A minibinder against a gp53-like domain from Megamonas funiformis

The binder covers a surface made mostly of strands on a gp53-like domain-containing protein from Megamonas funiformis. The site includes an exposed strand edge, a patch of hydrophobic side chains and several polar loops. The starting binder has 80 residues, with three helices and a short strand. All structures and binding outcomes here are computed predictions, not measurements.

Target sequence: MFHSPHCRLCEQWGKGHDTQTIIFPIAFTQQAFCCIVTPIGGGQGSDRVYSLSVKSFQILCGTNNDGLWLALGI

Starting binder sequence: SRTFREEILALVAEESPTAVIFATKEEAAEEFARRFSLGNADFRAQLEENKLSPEQRKGIAENLINMAEGVERAKRWLES

Predicted complex (target, then binder):
């Protein structure tokens, strides 16, 4: 029987396009703590995260904008 | 020196890896606190814009709430 590591806090990041469903490169095994979005084109105030789960989220970063995202979880 | 946006842009520009698993809770706590502090400052600065629409203010406020909730979840995990 193998002992697994105790803790798997994971930080993930990427780029996406407004309204895209972003699939995490590594699904969180327990919980997505948060996901933060900022637009690339210098847009303001449209940054949102919808449907955050251990596997994915929908990025909102302004009409026809690309956005950067960072997620943290276990 | 760097803003939150500049930090993420630099990570994405590296093209690989797109994730990191921290070896210890202490390493994770330090990095999360630093990035959260940058994100919080960036979004609060955006809220001081006088010409924002109601929709823009709502979006920034939701980001701040999401970050605050994430901090609380991370703190509980760190203390477990």
């Amino acid at each position: 029987m193998f002992h697994s590591p105790h803790c798997r806090l994971c930080e993930q990041w990427g780029k996406g396009h407004d309204t895209q469903t972003i699939i995490f490169p590594i699904a969180f095994t327990q919980q997505a703590f948060c996901c933060i979005v900022t637009p690339i084109g210098g847009g303001q105030g449209s940054d949102r995260v919808y449907s955050l789960s251990v596997k994915s989220f929908q990025i909102l970063c302004g009409t026809n904008n690309d956005g950067l995202w960072l997620a943290l979880g276990i | 020196s760097r803003t939150f946006r500049e930090e993420i842009l630099a990570l994405v520009a590296e093209e690989s890896p797109t994730a990191v698993i921290f070896a210890t809770k202490e390493e994770a706590a330090e990095e999360f606190a630093r990035r959260f502090s940058l994100g919080n400052a960036d979004f609060r600065a955006q809220l001081e814009e006088n010409k924002l629409s109601p929709e823009q203010r709502k979006g920034i406020a939701e980001n701040l709430i999401n970050m605050a909730e994430g901090v609380e979840r991370a703190k509980r995990w760190l203390e477990s």

Trial 1 makes the binder edits R5K, K25V and G70Y, a set I'd call a predicted loss for binding. R5 had rested on target T38 and I40, hydrogen-bonding to the backbone there, and G70 lay near target F33 and C34. K25 had no steady contact. Tyrosine may crowd the space beside position 70, but the variant has no reliable pose to test that idea.

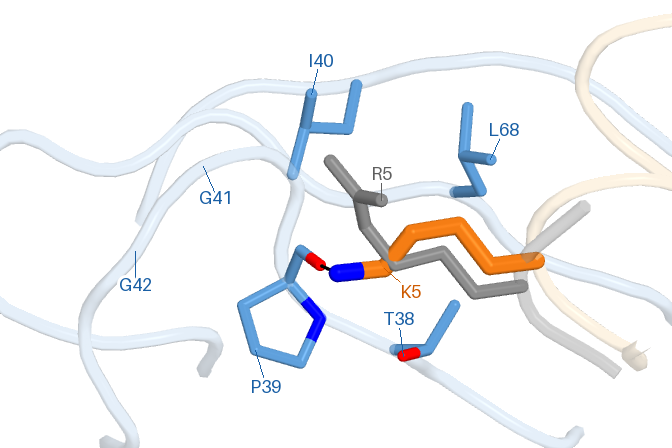
R5K near target T38, P39 and I40, with the old side chain gray, the new one orange and target residues blue. Here and below, any dashes link polar atoms that lie close in one sampled model; only those that persist from model to model count as bonds in the text.

Trial 2 makes A28S and E62Q. Should they be adopted, the target is expected to be held more weakly. In the first helix-spanning contacts at stake, binder A28 touched target L9, and E62 formed a salt bridge with target R48. Serine adds polarity and glutamine removes charge, so either could hurt. The variant's pose is uncertain, and the starting design stays.

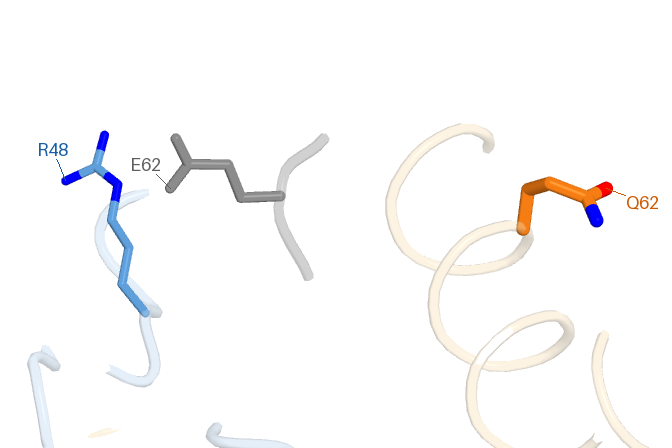
E62Q beside target R48, with the variant laid onto the earlier design's pose.

With N63S in trial 3, the modelled association seems to hold, and the edit is not kept. Asparagine hydrogen-bonded to the backbone of target D47, which the shorter serine scarcely reaches. That bond appears dispensable.

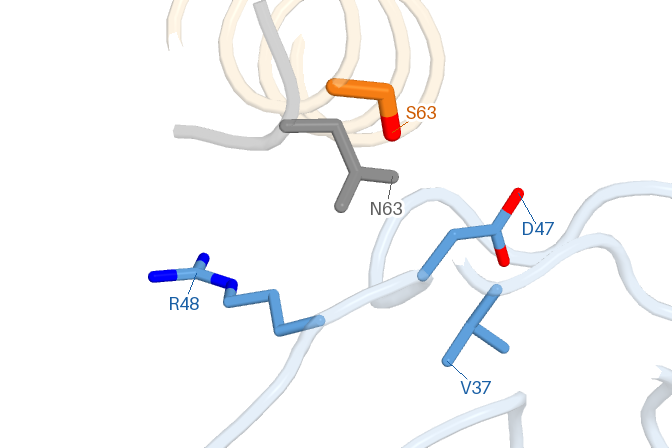
N63S near target V37, D47 and R48.

In trial 4, T18F makes the binder bind about the same, by prediction. Both residues pair with target W13 through the backbone. The phenyl ring adds contact with target W13 and P25 to no evident benefit, and threonine stays.

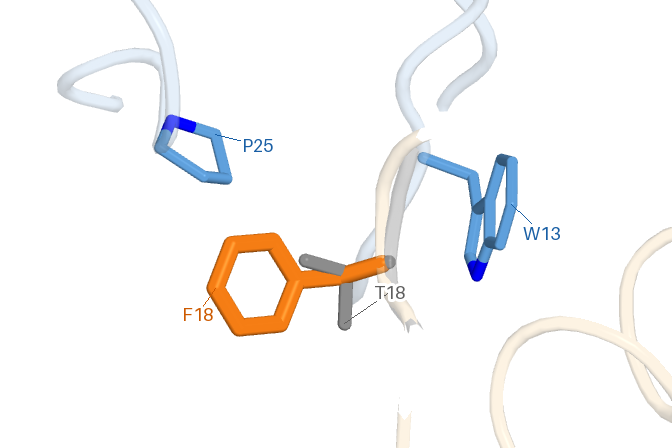
T18F beside target W13 and P25.

Trial 5 combines T18G and E31R, which I'd call a large predicted win. Glycine keeps the backbone pairing with target W13, while binder E15 gains a backbone hydrogen bond to W13 and P17 meets target P25. Arginine makes no steady contact, but it removes a negative charge near target E11. Relieved repulsion and a better-seated strand are both plausible causes. This becomes the running best.

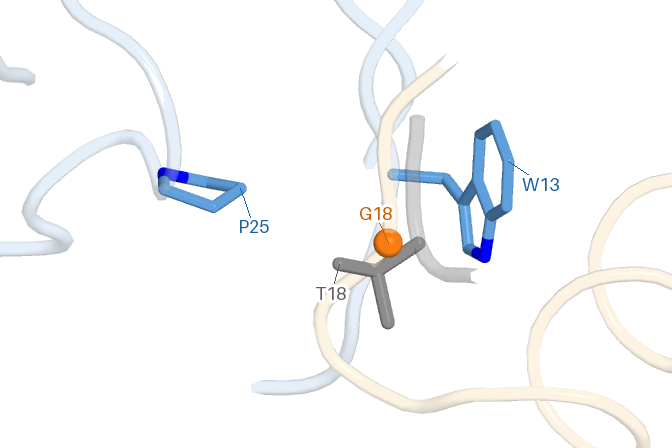
T18G beside target W13 and P25.

Trial 6 makes F4M, L11P and P17K. Should these be adopted, the computed hold on the target is far weaker. Binder F4 lay against target I36 and L70, L11 against W13, and P17 against P25. All those contacts are put at risk, and proline may also break the first helix. No dependable pose emerges to separate these effects.

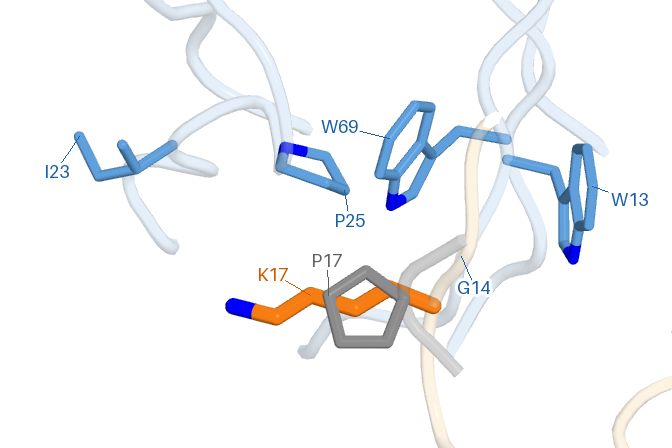
P17K near target W13, P25 and W69.

With I8D and G18H in trial 7, the predicted association deteriorates sharply. Binder I8 covered target L68 and L70, whereas aspartate makes no steady contact. Histidine keeps the backbone pairing and touches target W13. Since position 18 accepted a ring earlier, putting a charge by the leucines is the likelier cause.

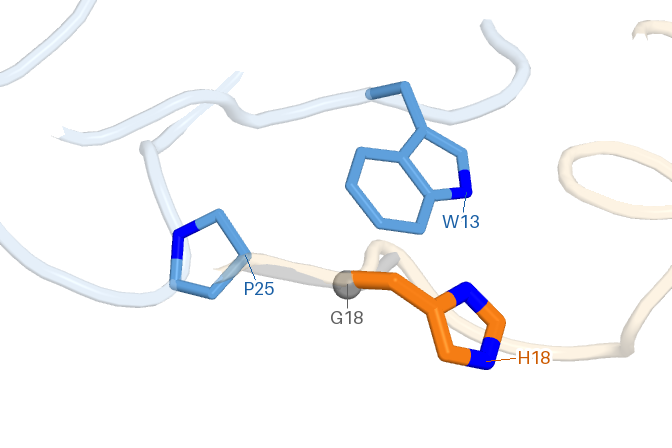
G18H beside target W13 and P25.

In trial 8, V20R makes the binder bind better in the prediction. Arginine retains valine's backbone pairing with target E11 and its contact with target W13, then adds a salt bridge to E11. A long, positive side chain seems to suit this acidic and aromatic pair. V20R joins the running best.

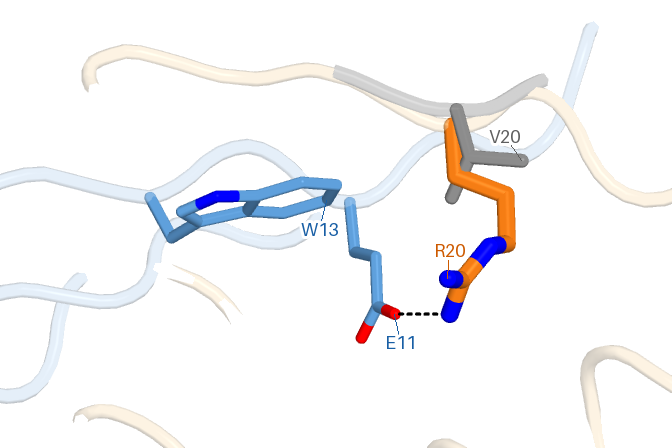
V20R beside target E11 and W13.

Trial 9 makes R31I, which I'd call neutral for predicted binding. In the running best, R31 now forms a salt bridge with target E11, and isoleucine gives it up at no clear cost. Avoiding a negative charge here may matter more than supplying a positive one. Arginine stays.

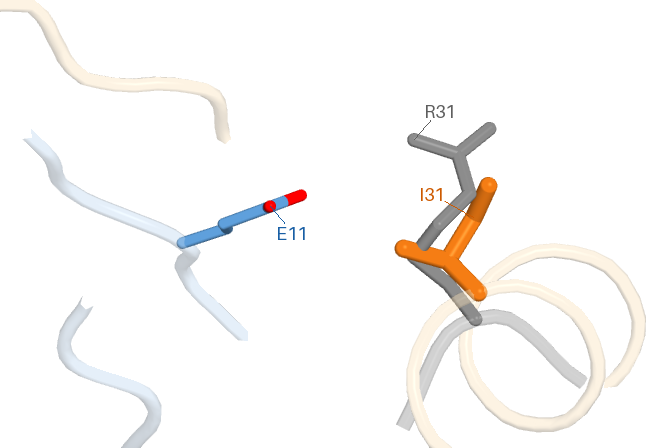
R31I near target E11.

Trial 10 makes R20K, F22W and R73Y. Should they be adopted, the target is expected to be held less tightly. K20 loses the salt bridge to target E11, W22 loses contact with target C10, and Y73 trades a hydrogen bond to the backbone of target F33 for contact with Q31. Any of these could account for the decline.

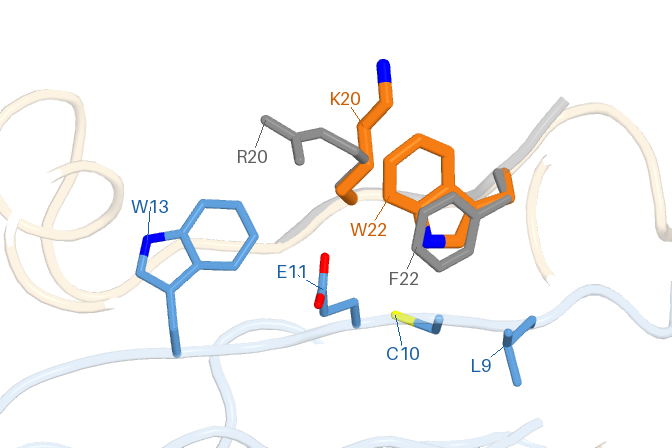
R20K and F22W along target L9, C10, E11 and W13.

With F32A in trial 11, the modelled association seems to deteriorate. The binder's ring touched target L9, F33 and L72, and alanine keeps steady contact with none of them. This lone edit suggests that the hydrophobic patch needs a bulky partner.

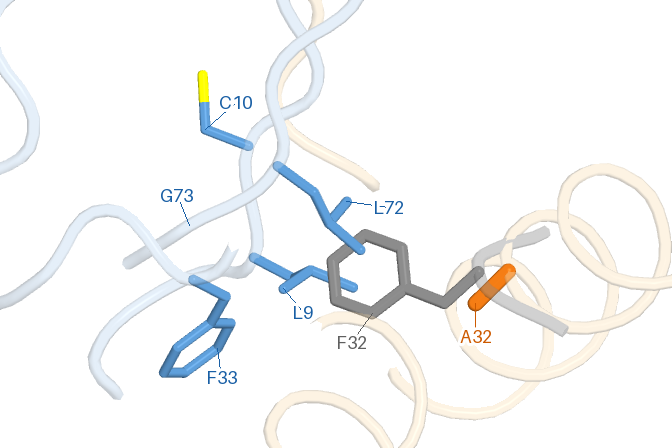
F32A near target L9, F33 and L72.

In trial 12, R5K, V12A and L78F together make the binder bind better, as computed. K5 adds a hydrogen bond to target T38 and contact with L68. A12 withdraws from target G14 and K15, while F78 rests on target L9, which leucine only grazed. The credit cannot be divided, though R5K alone now looks an unlikely explanation for trial 1. All three enter the running best.

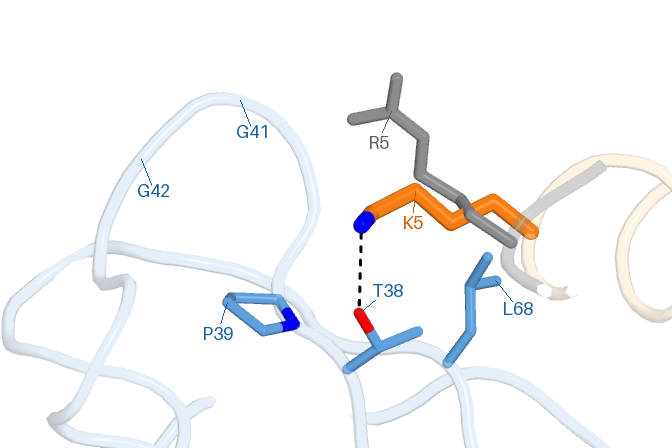
R5K near target T38, P39 and L68.

Trial 13 combines K25P, R35Y and Q56K, which I'd call neutral in the prediction. Tyrosine replaces a salt bridge to target E11 with a hydrogen bond and still covers target L70 and L72. Lysine shifts a hydrogen bond from the backbone of target Q44 to that of G43, and position 25 remains peripheral. Contacts are largely exchanged, and none of the edits is kept.

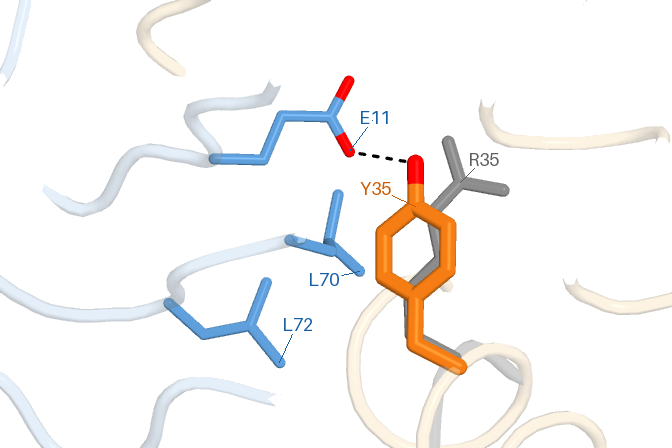
R35Y beside target E11, L70 and L72.

Trial 14 makes K5E, R35K and L52V. Should they be adopted, the predicted hold is much weaker. E5 loses target T38, K35 keeps the salt bridge to target E11 but loses L72, and V52 gives up a faint contact with target Q44. The losses at T38 and L72 seem the likeliest causes, though neither is isolated.

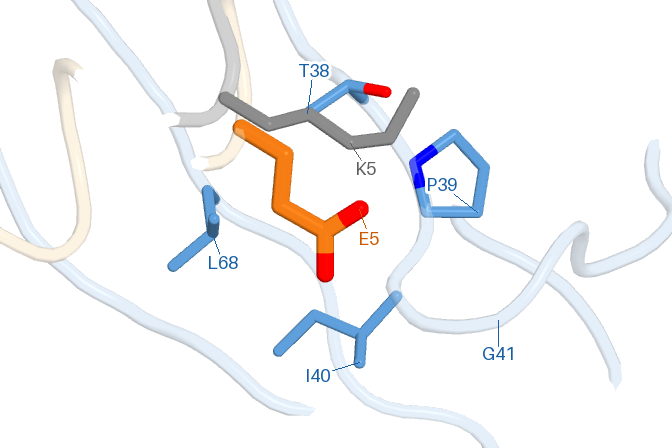
K5E near target T38, P39 and L68.

With S16G in trial 15, the computed association deteriorates greatly. Serine only brushed target G14 and K15, so its own contacts explain little. Elsewhere, binder E15 loses its hydrogen bond to target W13, and K5 loses its bond to target T38. Glycine may loosen the loop between the first helix and the strand.

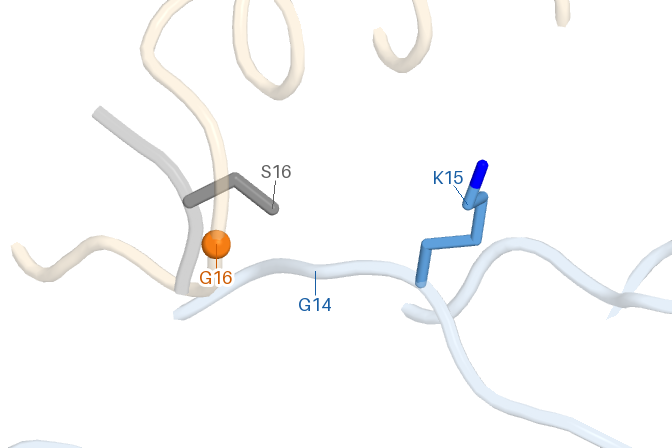
S16G near target G14 and K15.

In trial 16, R35Y alone leaves predicted binding about the same. Tyrosine again hydrogen-bonds to target E11 and covers L70 and L72. Reaching both the acid and the leucines appears more important than charge here. Arginine stays.

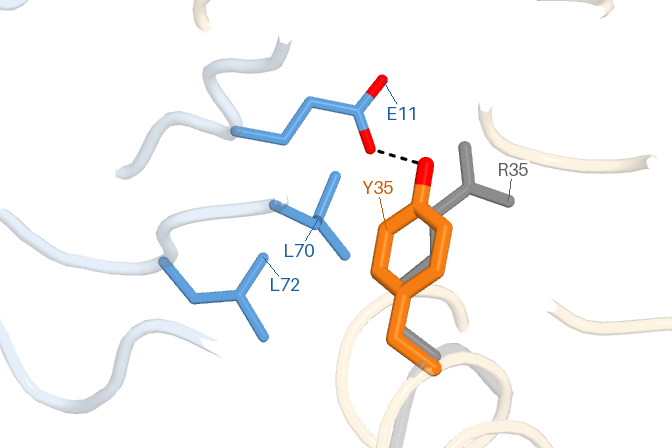
R35Y among target E11, L70 and L72.

Trial 17 pairs Q56K with N66I, which I'd call a predicted loss. Lysine exchanges contacts with target Q44 and G45 for a salt bridge to D47, and isoleucine settles against target C34. Meanwhile, binder K5 loses its hydrogen bond to target T38. Q56K was tolerated in trial 13, which casts some suspicion on N66I, but the local contacts do not explain the decline.

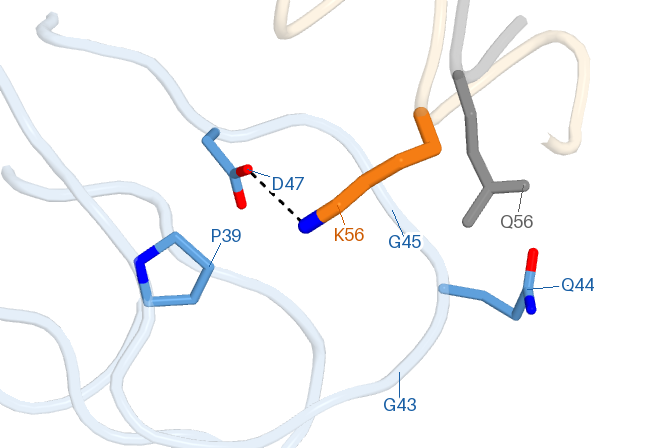
Q56K near target Q44, G45 and D47.

The overall best is the design from trial 12, carrying R5K, V12A, T18G, V20R, E31R and L78F. It is predicted to bind far better than the start, with a confidently modelled interface.

Final binder sequence: SRTFKEEILALAAEESPGARIFATKEEAAERFARRFSLGNADFRAQLEENKLSPEQRKGIAENLINMAEGVERAKRWFES

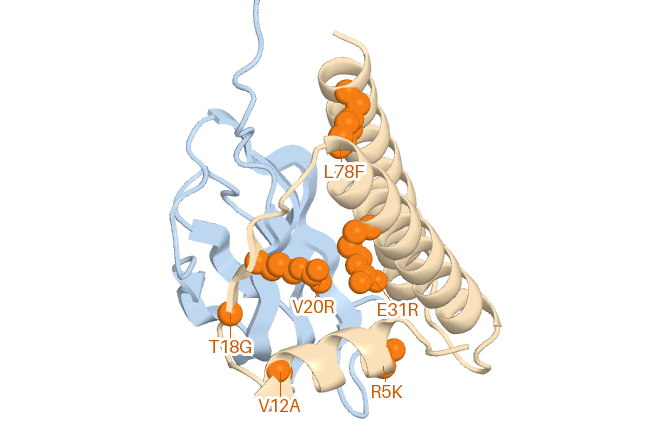
The final complex, with the target pale blue, the binder pale orange and side chains that differ from the start as orange spheres.

The predictions favor a binder that pairs its backbone with target L9, E11 and W13 through positions 22, 20 and 18, with serine rather than glycine at 16 in the preceding loop. They also favor hydrophobic cover: binder F4 and I8 over the patch of target I36, L68 and L70, and F32, W77 and F78 around target L9. Of these, only the ring at 32 is tested by removing it alone.

Near target E11, the predictions favor arginine at binder position 20, although its salt bridge comes and goes between models. Position 31 accepts arginine or isoleucine, and 35 accepts arginine or tyrosine, both able to reach E11 and the nearby leucines. Lysine at 5 supplies a hydrogen bond to target T38. On evidence from combined edits, the things to avoid are acids at binder positions 5, 8 and 31 and proline within the first helix.